# Side-chain swaps in a minibinder against a Dehalobacter HD-GYP domain protein

The target is an HD-GYP domain protein from Dehalobacter.

Target sequence: MNDPCDLNHQIRTQRLALQIARNLGIVKEEQLKPISIASRLHDIGKISIPSDILLKPGKLTDSEFAVIRMHPEIGCAAISRVNFPWPIAEIILEHHENMDGSGYPRGLKGQEIRFEAKIIRVADTIDAMASDRAYRAAQPKQEIISELNRGKGLIYCKEICEAAIAYLTAES

Starting binder: DEEEENEEKVENMMLMLEVLLKMAKDKAEESEDPEFRKIFKKIIKKAKALLKAIKNGGFEGNPPKIEKAFAKLKKLFRKGLAR

Predicted starting complex, target first:
């Protein structure tokens, strides 16, 4: 079943994010823990988005996309009320920001985006492409690598993309 | 191993339950519609009971049962929002 707040998606995204982080040489628990927790929670705000929008087959209208784009803010608000020793709410707020400022909700660019959010951005894209969706079948690894190369330095952090591509290539 | 994977799933569900509980409390406080408030108060009760049961070992050795209870809670949350 396509559960918008799918536990399996969040666990797979977490595993990918942690593997990418390790390929970047990030091995200290203090650095890995916020990545792990934020990955597990990144889509929690989707529970507030109507399923007929979230699961719609075919193209979404601009209005429908605007509703979906609220989930980082909804998740951030909910998580801000939980006392984490790491900035989990801020990481989740930023997990759809793009390096070139074309992302949401704030249009942050480059180094304004938290590092953990940049990792989750890439891991989330990989898992989303690798999974069946109402409007699109799962895509092969080659298409995922092509997307990462296309968006490298624009959508995605270059170094994180390179670590992710290296991981995906080694897994074949 | 399967035992470590199950423990991680349970930890993830507990983390998500804490956040969902907070969201449900906010929703219950936002609305003046008695039926809307009643639904989210029910969600609060169920989320608290599930968290307590997991913390007290009430689902010991049965992660699929926890997953099922969690899925039912998410479905109830979404039904409440659809009103």
């Amino acid at each position: 079943m396509n559960d918008p707040c799918d536990l399996n998606h969040q666990i797979r995204t977490q595993r990918l994010a942690l593997q990418i982080a390790r390929n970047l040489g990030i091995v200290k628990e203090e650095q890995l823990k916020p990545i792990s927790i934020a990955s597990r929670l990144h889509d929690i705000g989707k529970i507030s988005i109507p399923s007929d929008i979230l699961l719609k087959p075919g193209k979404l209208t601009d209005s429908e996309f605007a509703v979906i784009r609220m989930h980082p803010e909804i998740g951030c608000a909910a998580i801000s009320r939980v006392n984490f020793p790491w900035p989990i709410a801020e990481i989740i707020l930023e997990h759809h920001e793009n390096m070139d400022g074309s992302g949401y909700p704030r249009g942050l660019k480059g180094q304004e985006i938290r590092f953990e959010a940049k990792i989750i951005r890439v891991a989330d894209t990989i898992d989303a492409m690798a999974s069946d969706r109402a409007y699109r079948a799962a895509q092969p690894k080659q298409e995922i690598i092509s997307e990462l190369n296309r968006g490298k330095g624009l959508i995605y952090c270059k170094e994180i993309c390179e670590a992710a591509i290296a991981y995906l290539t080694a897994e074949s | 191993d399967e035992e470590e994977e199950n423990e991680e799933k349970v930890e993830n569900m507990m983390l998500m339950l804490e956040v969902l509980l907070k969201m449900a409390k906010d929703k219950a406080e936002e609305s003046e519609d008695p039926e809307f408030r009643k639904i989210f108060k029910k969600i609060i009760k169920k989320a608290k009971a599930l968290l307590k049961a997991i913390k007290n070992g009430g689902f010991e050795g049965n992660p699929p049962k926890i997953e099922k209870a969690f899925a039912k809670l998410k479905k109830l949350f979404r039904k409440g929002l659809a009103r």

Every structure and effect described here is computed, not measured.

## E67K, R78Y and L81V

These swaps lie in binder helix 3. Glu67 grazes target Leu7, and Leu81 rests on target Ser48. Arg78 packs against target Pro4, Ile47 and Ser51 and hydrogen-bonds to the backbone of target Lys46, Ile47 and Ile49.

The swaps leave a much weaker predicted binder, with no reliable pose. Tyrosine probably cannot reproduce arginine's fan of hydrogen bonds, though the other swaps may contribute.

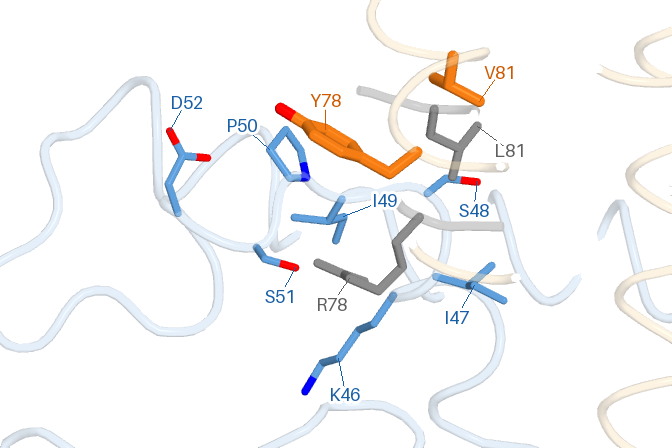
R78Y and L81V near target Lys46 to Asp52, with old side chains gray, new ones orange and target residues blue. Only one of the repeated predictions is pictured each time, with dashes for its possible hydrogen bonds; the text follows the consensus of the predictions, so the two can differ.

## K74Q and R78H

Alongside Arg78 in helix 3, binder Lys74 forms a salt bridge with target Asp3, hydrogen-bonds to the target Cys5 backbone and touches target Ile47.

The pair sharply weakens predicted binding, and the binder's placement becomes uncertain. Losing both positive side chains plausibly loosens this helix's hold.

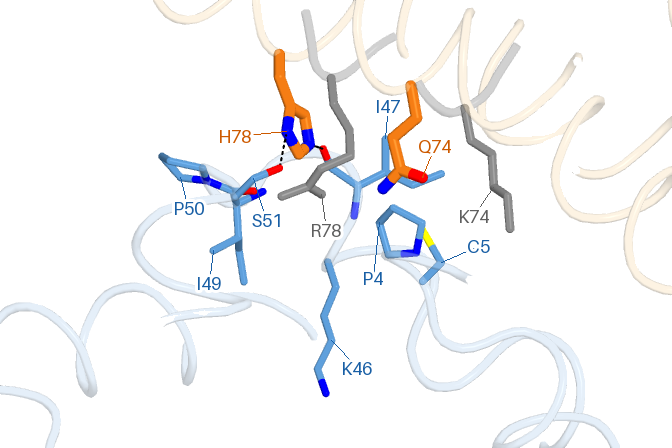
R78H and K74Q with target Pro4, Cys5, Lys46 and Ile47.

## E8D and K74Q

This step pairs the Lys74 swap with shortening Glu8, which hydrogen-bonds from binder helix 1 to target Gln14.

With these swaps, the binder likely ranks below the baseline, still the starting design. Asp8 finds no steady partner, and Gln74 keeps only target Ile47. Binder Lys22 gains target Val82, but Val19 loses target Ala78 and Leu20 loses target Ile44. The lost polar links and thinner packing may both matter.

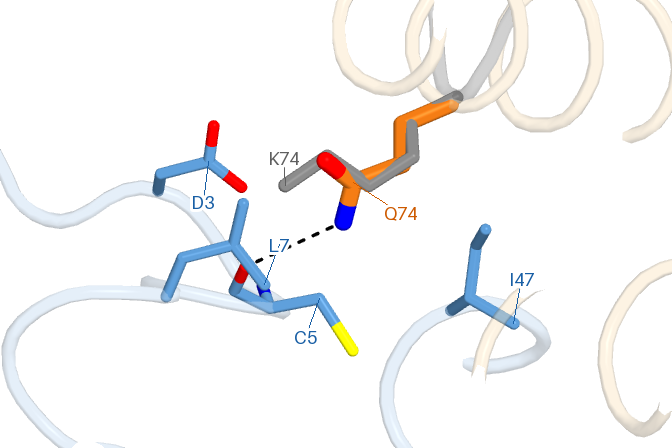
K74Q with target Asp3, Cys5, Leu7 and Ile47.

## M16F, K74R and R78V

Binder Met16, in helix 1, lies against target Gln10 and Ile44, while Lys74 and Arg78 supply the polar links of helix 3.

Placed in the baseline, these swaps shift predicted binding very unfavorably, and no dependable pose emerges. Valine has no side-chain hydrogen-bond donor, and a rigid phenylalanine may fit poorly where methionine bends.

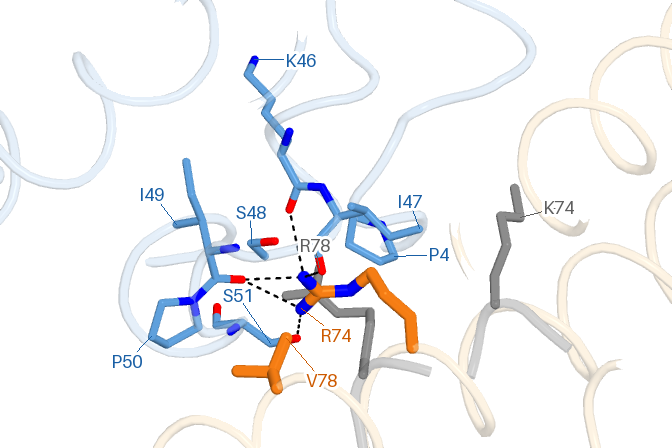
K74R and R78V with target Pro4 and Lys46 to Ser51.

## K22Q and F77L

Binder Lys22, in helix 1, contacts target Arg81. Phe77, in helix 3, contacts target Ile47.

The computed verdict is stabilizing for binding, and this variant becomes the baseline. Gln22 reaches target Arg81 and Val82, and Leu77 retains Ile47. Binder Leu15 gains target Arg40, Met16 gains target Cys5, and Arg78 hydrogen-bonds to target Ser51. Removing a positive charge beside Arg81 may help, as may a smaller residue at 77.

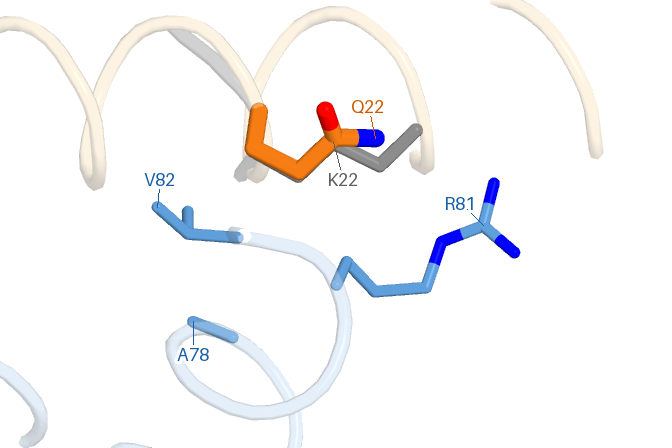
K22Q with target Ala78, Arg81 and Val82.

## V19T, D26H and R78E

In binder helix 1, Val19 nestles among target Leu41, Ile44, Ala78 and Ile79, and Asp26 forms a salt bridge with target Arg81. Arg78 holds the target backbone around Ile47.

The variant behaves as a severely compromised binder in prediction, without a trustworthy pose. Each swap could hurt: threonine brings a hydroxyl into a hydrophobic patch, histidine removes the negative charge, and glutamate cannot donate to backbone carbonyls.

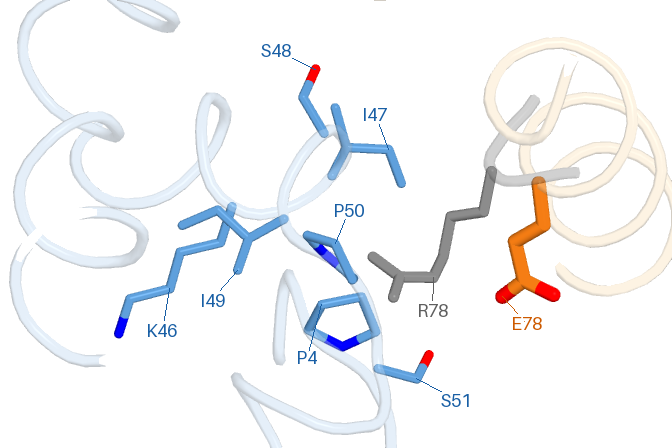
R78E, with the variant laid onto the earlier design's pose, near target Pro4 and Lys46 to Ser51.

## K74Q and R78H with Gln22 and Leu77

This pair now enters the updated baseline, where Lys74 still bridges to target Asp3 and Arg78 bonds to target Ser51 and the nearby backbone.

It again leaves a far weaker predicted binder whose position is unresolved. Gln22 and Leu77 evidently do not make up for the missing polar links.

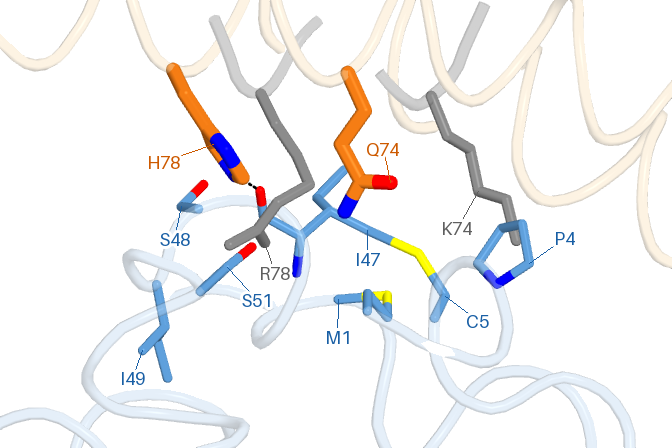
R78H and K74Q with target Pro4, Cys5, Ile47 and Ser51.

## K9R and E29L

In binder helix 1, Lys9 leans on target Ile11, and Glu29 forms a salt bridge with target Arg81.

The swaps have essentially no effect on predicted binding and are not kept. Arg9 preserves the Ile11 contact, Leu29 has no stable partner, and binder Lys74 loses its bond to target Cys5. The Glu29 bridge appears dispensable, perhaps because binder Asp26 also pairs with Arg81.

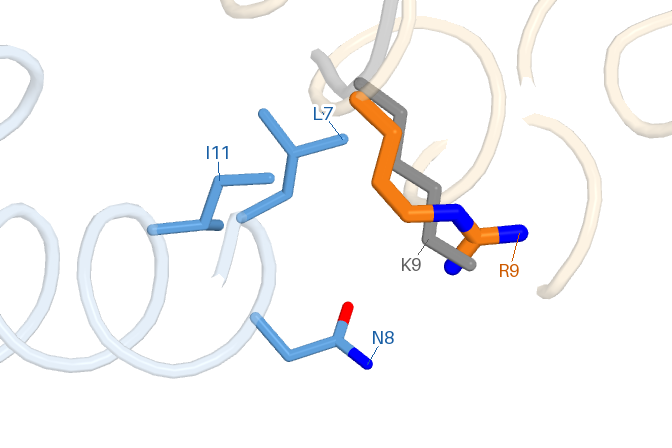
K9R with target Leu7, Asn8 and Ile11.

## E8D, R78H and R83Q

In this baseline, binder Glu8 pairs with target Arg15. Arg78 makes its backbone bonds, and the binder's terminal Arg83 has no lasting target contact.

With these swaps, the binder likely ranks far below the baseline. Asp8 touches target Ile11 and bridges to Arg15 and Arg40, while Gln83 stays unengaged. His78 bonds to the target Ile47 and Ile49 backbone and touches Ser48, but loses Pro4, Lys46 and Ser51. Binder Glu67 gains target Leu7, whereas Leu15, Val19 and Leu20 lose target Phe84, Leu41 and Ile44, respectively. The shorter histidine may unsettle packing across the interface.

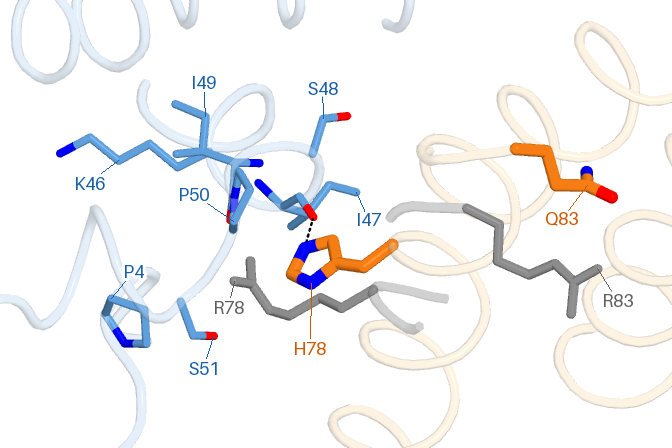
R78H and R83Q with target Pro4 and Lys46 to Ser51.

## L15V, E18Y and K74S

In binder helix 1, Leu15 covers target Arg40, Leu41 and Phe84, and Glu18 brushes target Val82. Lys74 reaches target Asp3, Cys5 and Ile47.

These swaps shift predicted binding strongly for the worse, leaving no credible pose. Valine and serine may be too short to maintain the packing, and tyrosine's role is unclear.

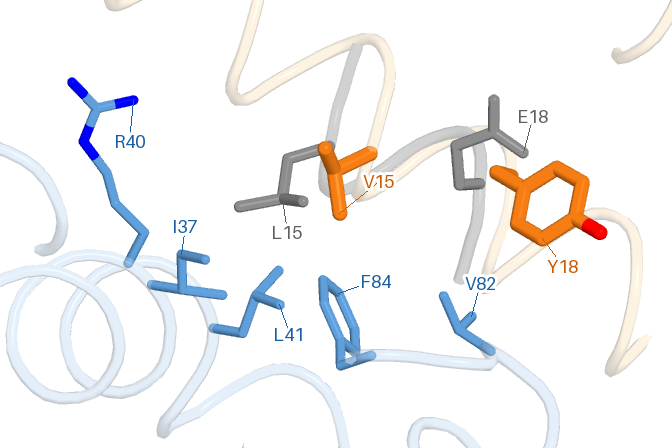
L15V and E18Y with target Arg40, Leu41, Val82 and Phe84.

## L77F and L81V

Both leucines of binder helix 3 contact target Ile47, and Leu81 also contacts target Ser48.

The computed verdict is destabilizing for binding. Phe77 touches both target residues, but Val81 keeps only Ser48. Binder Leu15, Met16 and Leu20 lose target Arg40, Cys5 and Ile44, respectively. The first two contacts arrived with K22Q and F77L, suggesting that leucine at 77 lets helix 1 seat better.

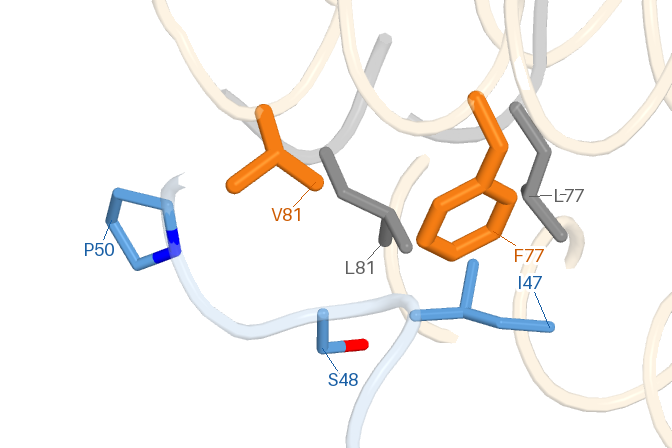
L81V and L77F with target Ile47, Ser48 and Pro50.

## M23Q and L77F

Binder Met23, in helix 1, spans target Ile47 and Ala78, and Leu77 also rests on Ile47.

The variant is modelled as a badly compromised binder with no settled pose. Phe77 was compatible with a pose in earlier designs, so suspicion falls on placing a polar amide against this hydrophobic surface.

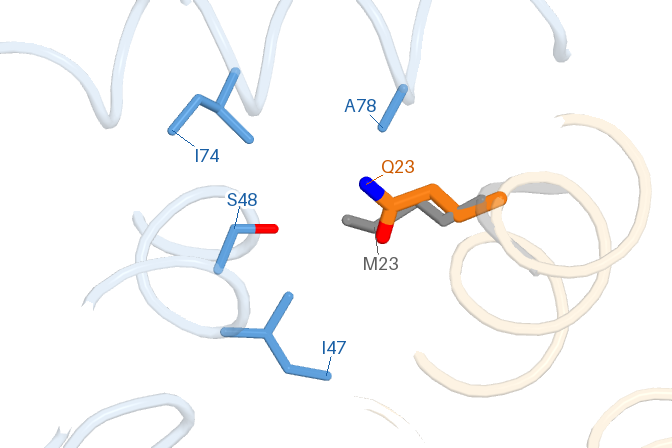
M23Q with target Ile47, Ser48, Ile74 and Ala78.

## L15D, M16I and Q22E

Along binder helix 1, Leu15 meets target Arg40, Leu41 and Phe84, Met16 meets target Cys5, Gln10 and Ile44, and Gln22 meets target Arg81 and Val82.

The swaps leave a far weaker predicted binder that cannot be placed reliably. Burying aspartate against Leu41 and Phe84 is a plausible cause, although isoleucine's branching at 16 may also interfere.

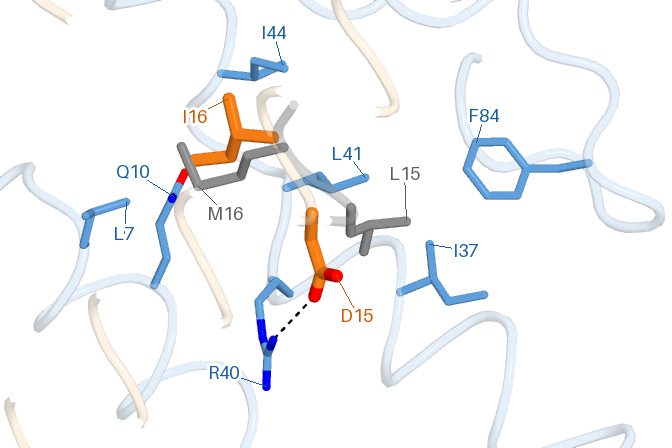
M16I and L15D with target Gln10, Arg40, Leu41, Ile44 and Phe84.

## E8D, E18M and K74Q

Binder Glu8 bridges to target Arg15, Glu18 skims target Val82, and Lys74 engages target Asp3, Cys5 and Ile47.

The combination improves predicted binding and becomes the baseline. Asp8 packs against target Ile11, bridges to Arg15 and Arg40, and hydrogen-bonds to Arg40 through its backbone. Binder Asn12 gains a bond to the Arg40 backbone. Met18 still only skims Val82, and Gln74 keeps only Ile47.

The network around Arg40 may outweigh the lost Asp3 bridge. However, E8D and K74Q fared worse in the starting design, so any benefit seems to depend on Met18, Gln22 or Leu77.

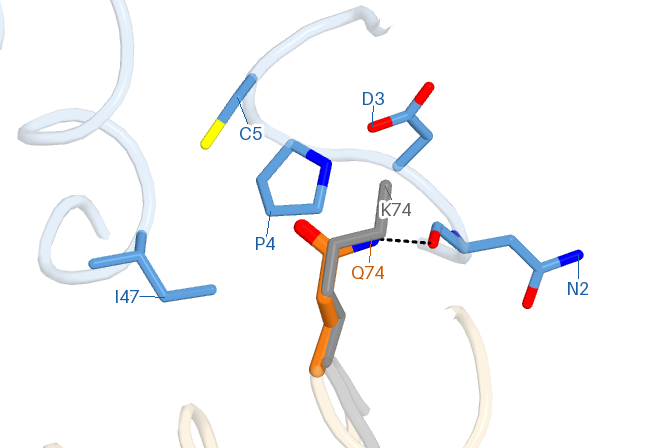
K74Q with target Asp3, Pro4, Cys5 and Ile47.

## K42S and R78H

Lys42, in binder helix 2, has no steady target contact. Arg78 touches target Pro4 and Ile47 and bonds to the backbone of target Lys46, Ile47 and Ile49.

With these swaps, the binder likely ranks below the baseline. Ser42 remains unengaged. His78 keeps the packing and bonds to target Ser51, but of the backbone bonds only that to Ile47 survives. Binder Asn12 also loses its bond to target Arg40. Histidine's shorter reach is the likelier cause.

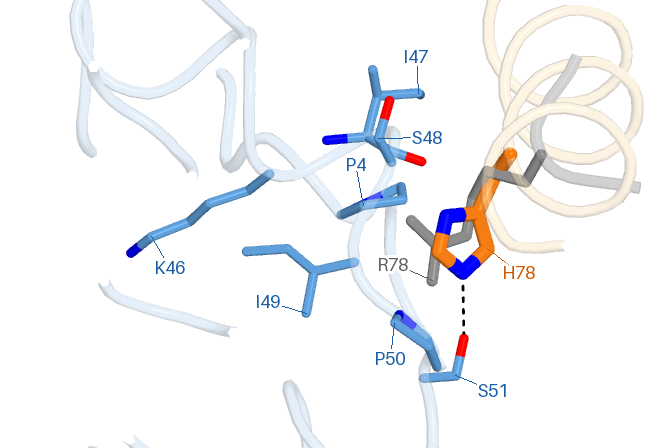
R78H with target Pro4 and Lys46 to Ser51.

## The design with E8D, E18M, K22Q, K74Q and F77L

The best design carries these swaps. It is predicted to bind far better than the starting design, with a confidently modelled interface.

Final binder: DEEEENEDKVENMMLMLMVLLQMAKDKAEESEDPEFRKIFKKIIKKAKALLKAIKNGGFEGNPPKIEKAFAKLQKLLRKGLAR

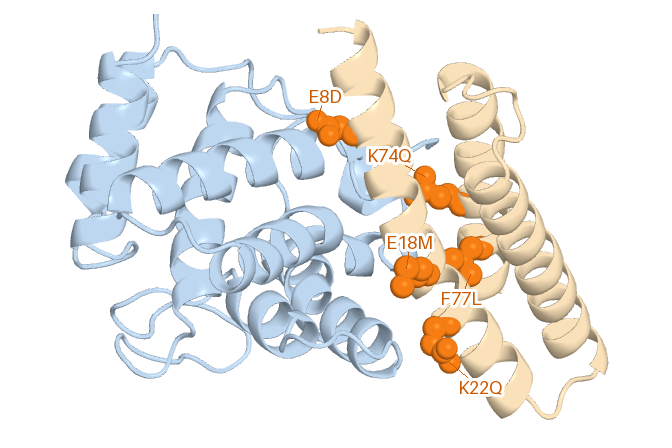
The final complex, with the target pale blue, the binder pale orange and side chains that differ from the start as orange spheres.

## What the predictions favor

The predictions favor hydrophobic binder side chains at Leu15, Met16, Val19, Leu20 and Met23, covering target Leu41, Ile44, Ile47, Ala78, Ile79 and Phe84. Leucines at binder 77 and 81 complete the packing around target Ile47.

Arginine is favored at binder 78, where it bonds to the target backbone from Lys46 to Ile49. Every variant replacing it fares worse, though none changes it alone.

Around this core, the favored design pairs Asp8 and Glu11 with target Arg40, which Asn12 also hydrogen-bonds, and sets Asp26 and a neutral Gln22 against target Arg81. Binder positions 9 and 29 appear tolerant, and glutamine can serve at 74 in a suitable background.

Subject to the swaps having come in groups, the predictions argue against polar or charged residues at binder 15, 19 and 23, valine at 15 or 81, phenylalanine at 77, and replacing Met16 or Arg78.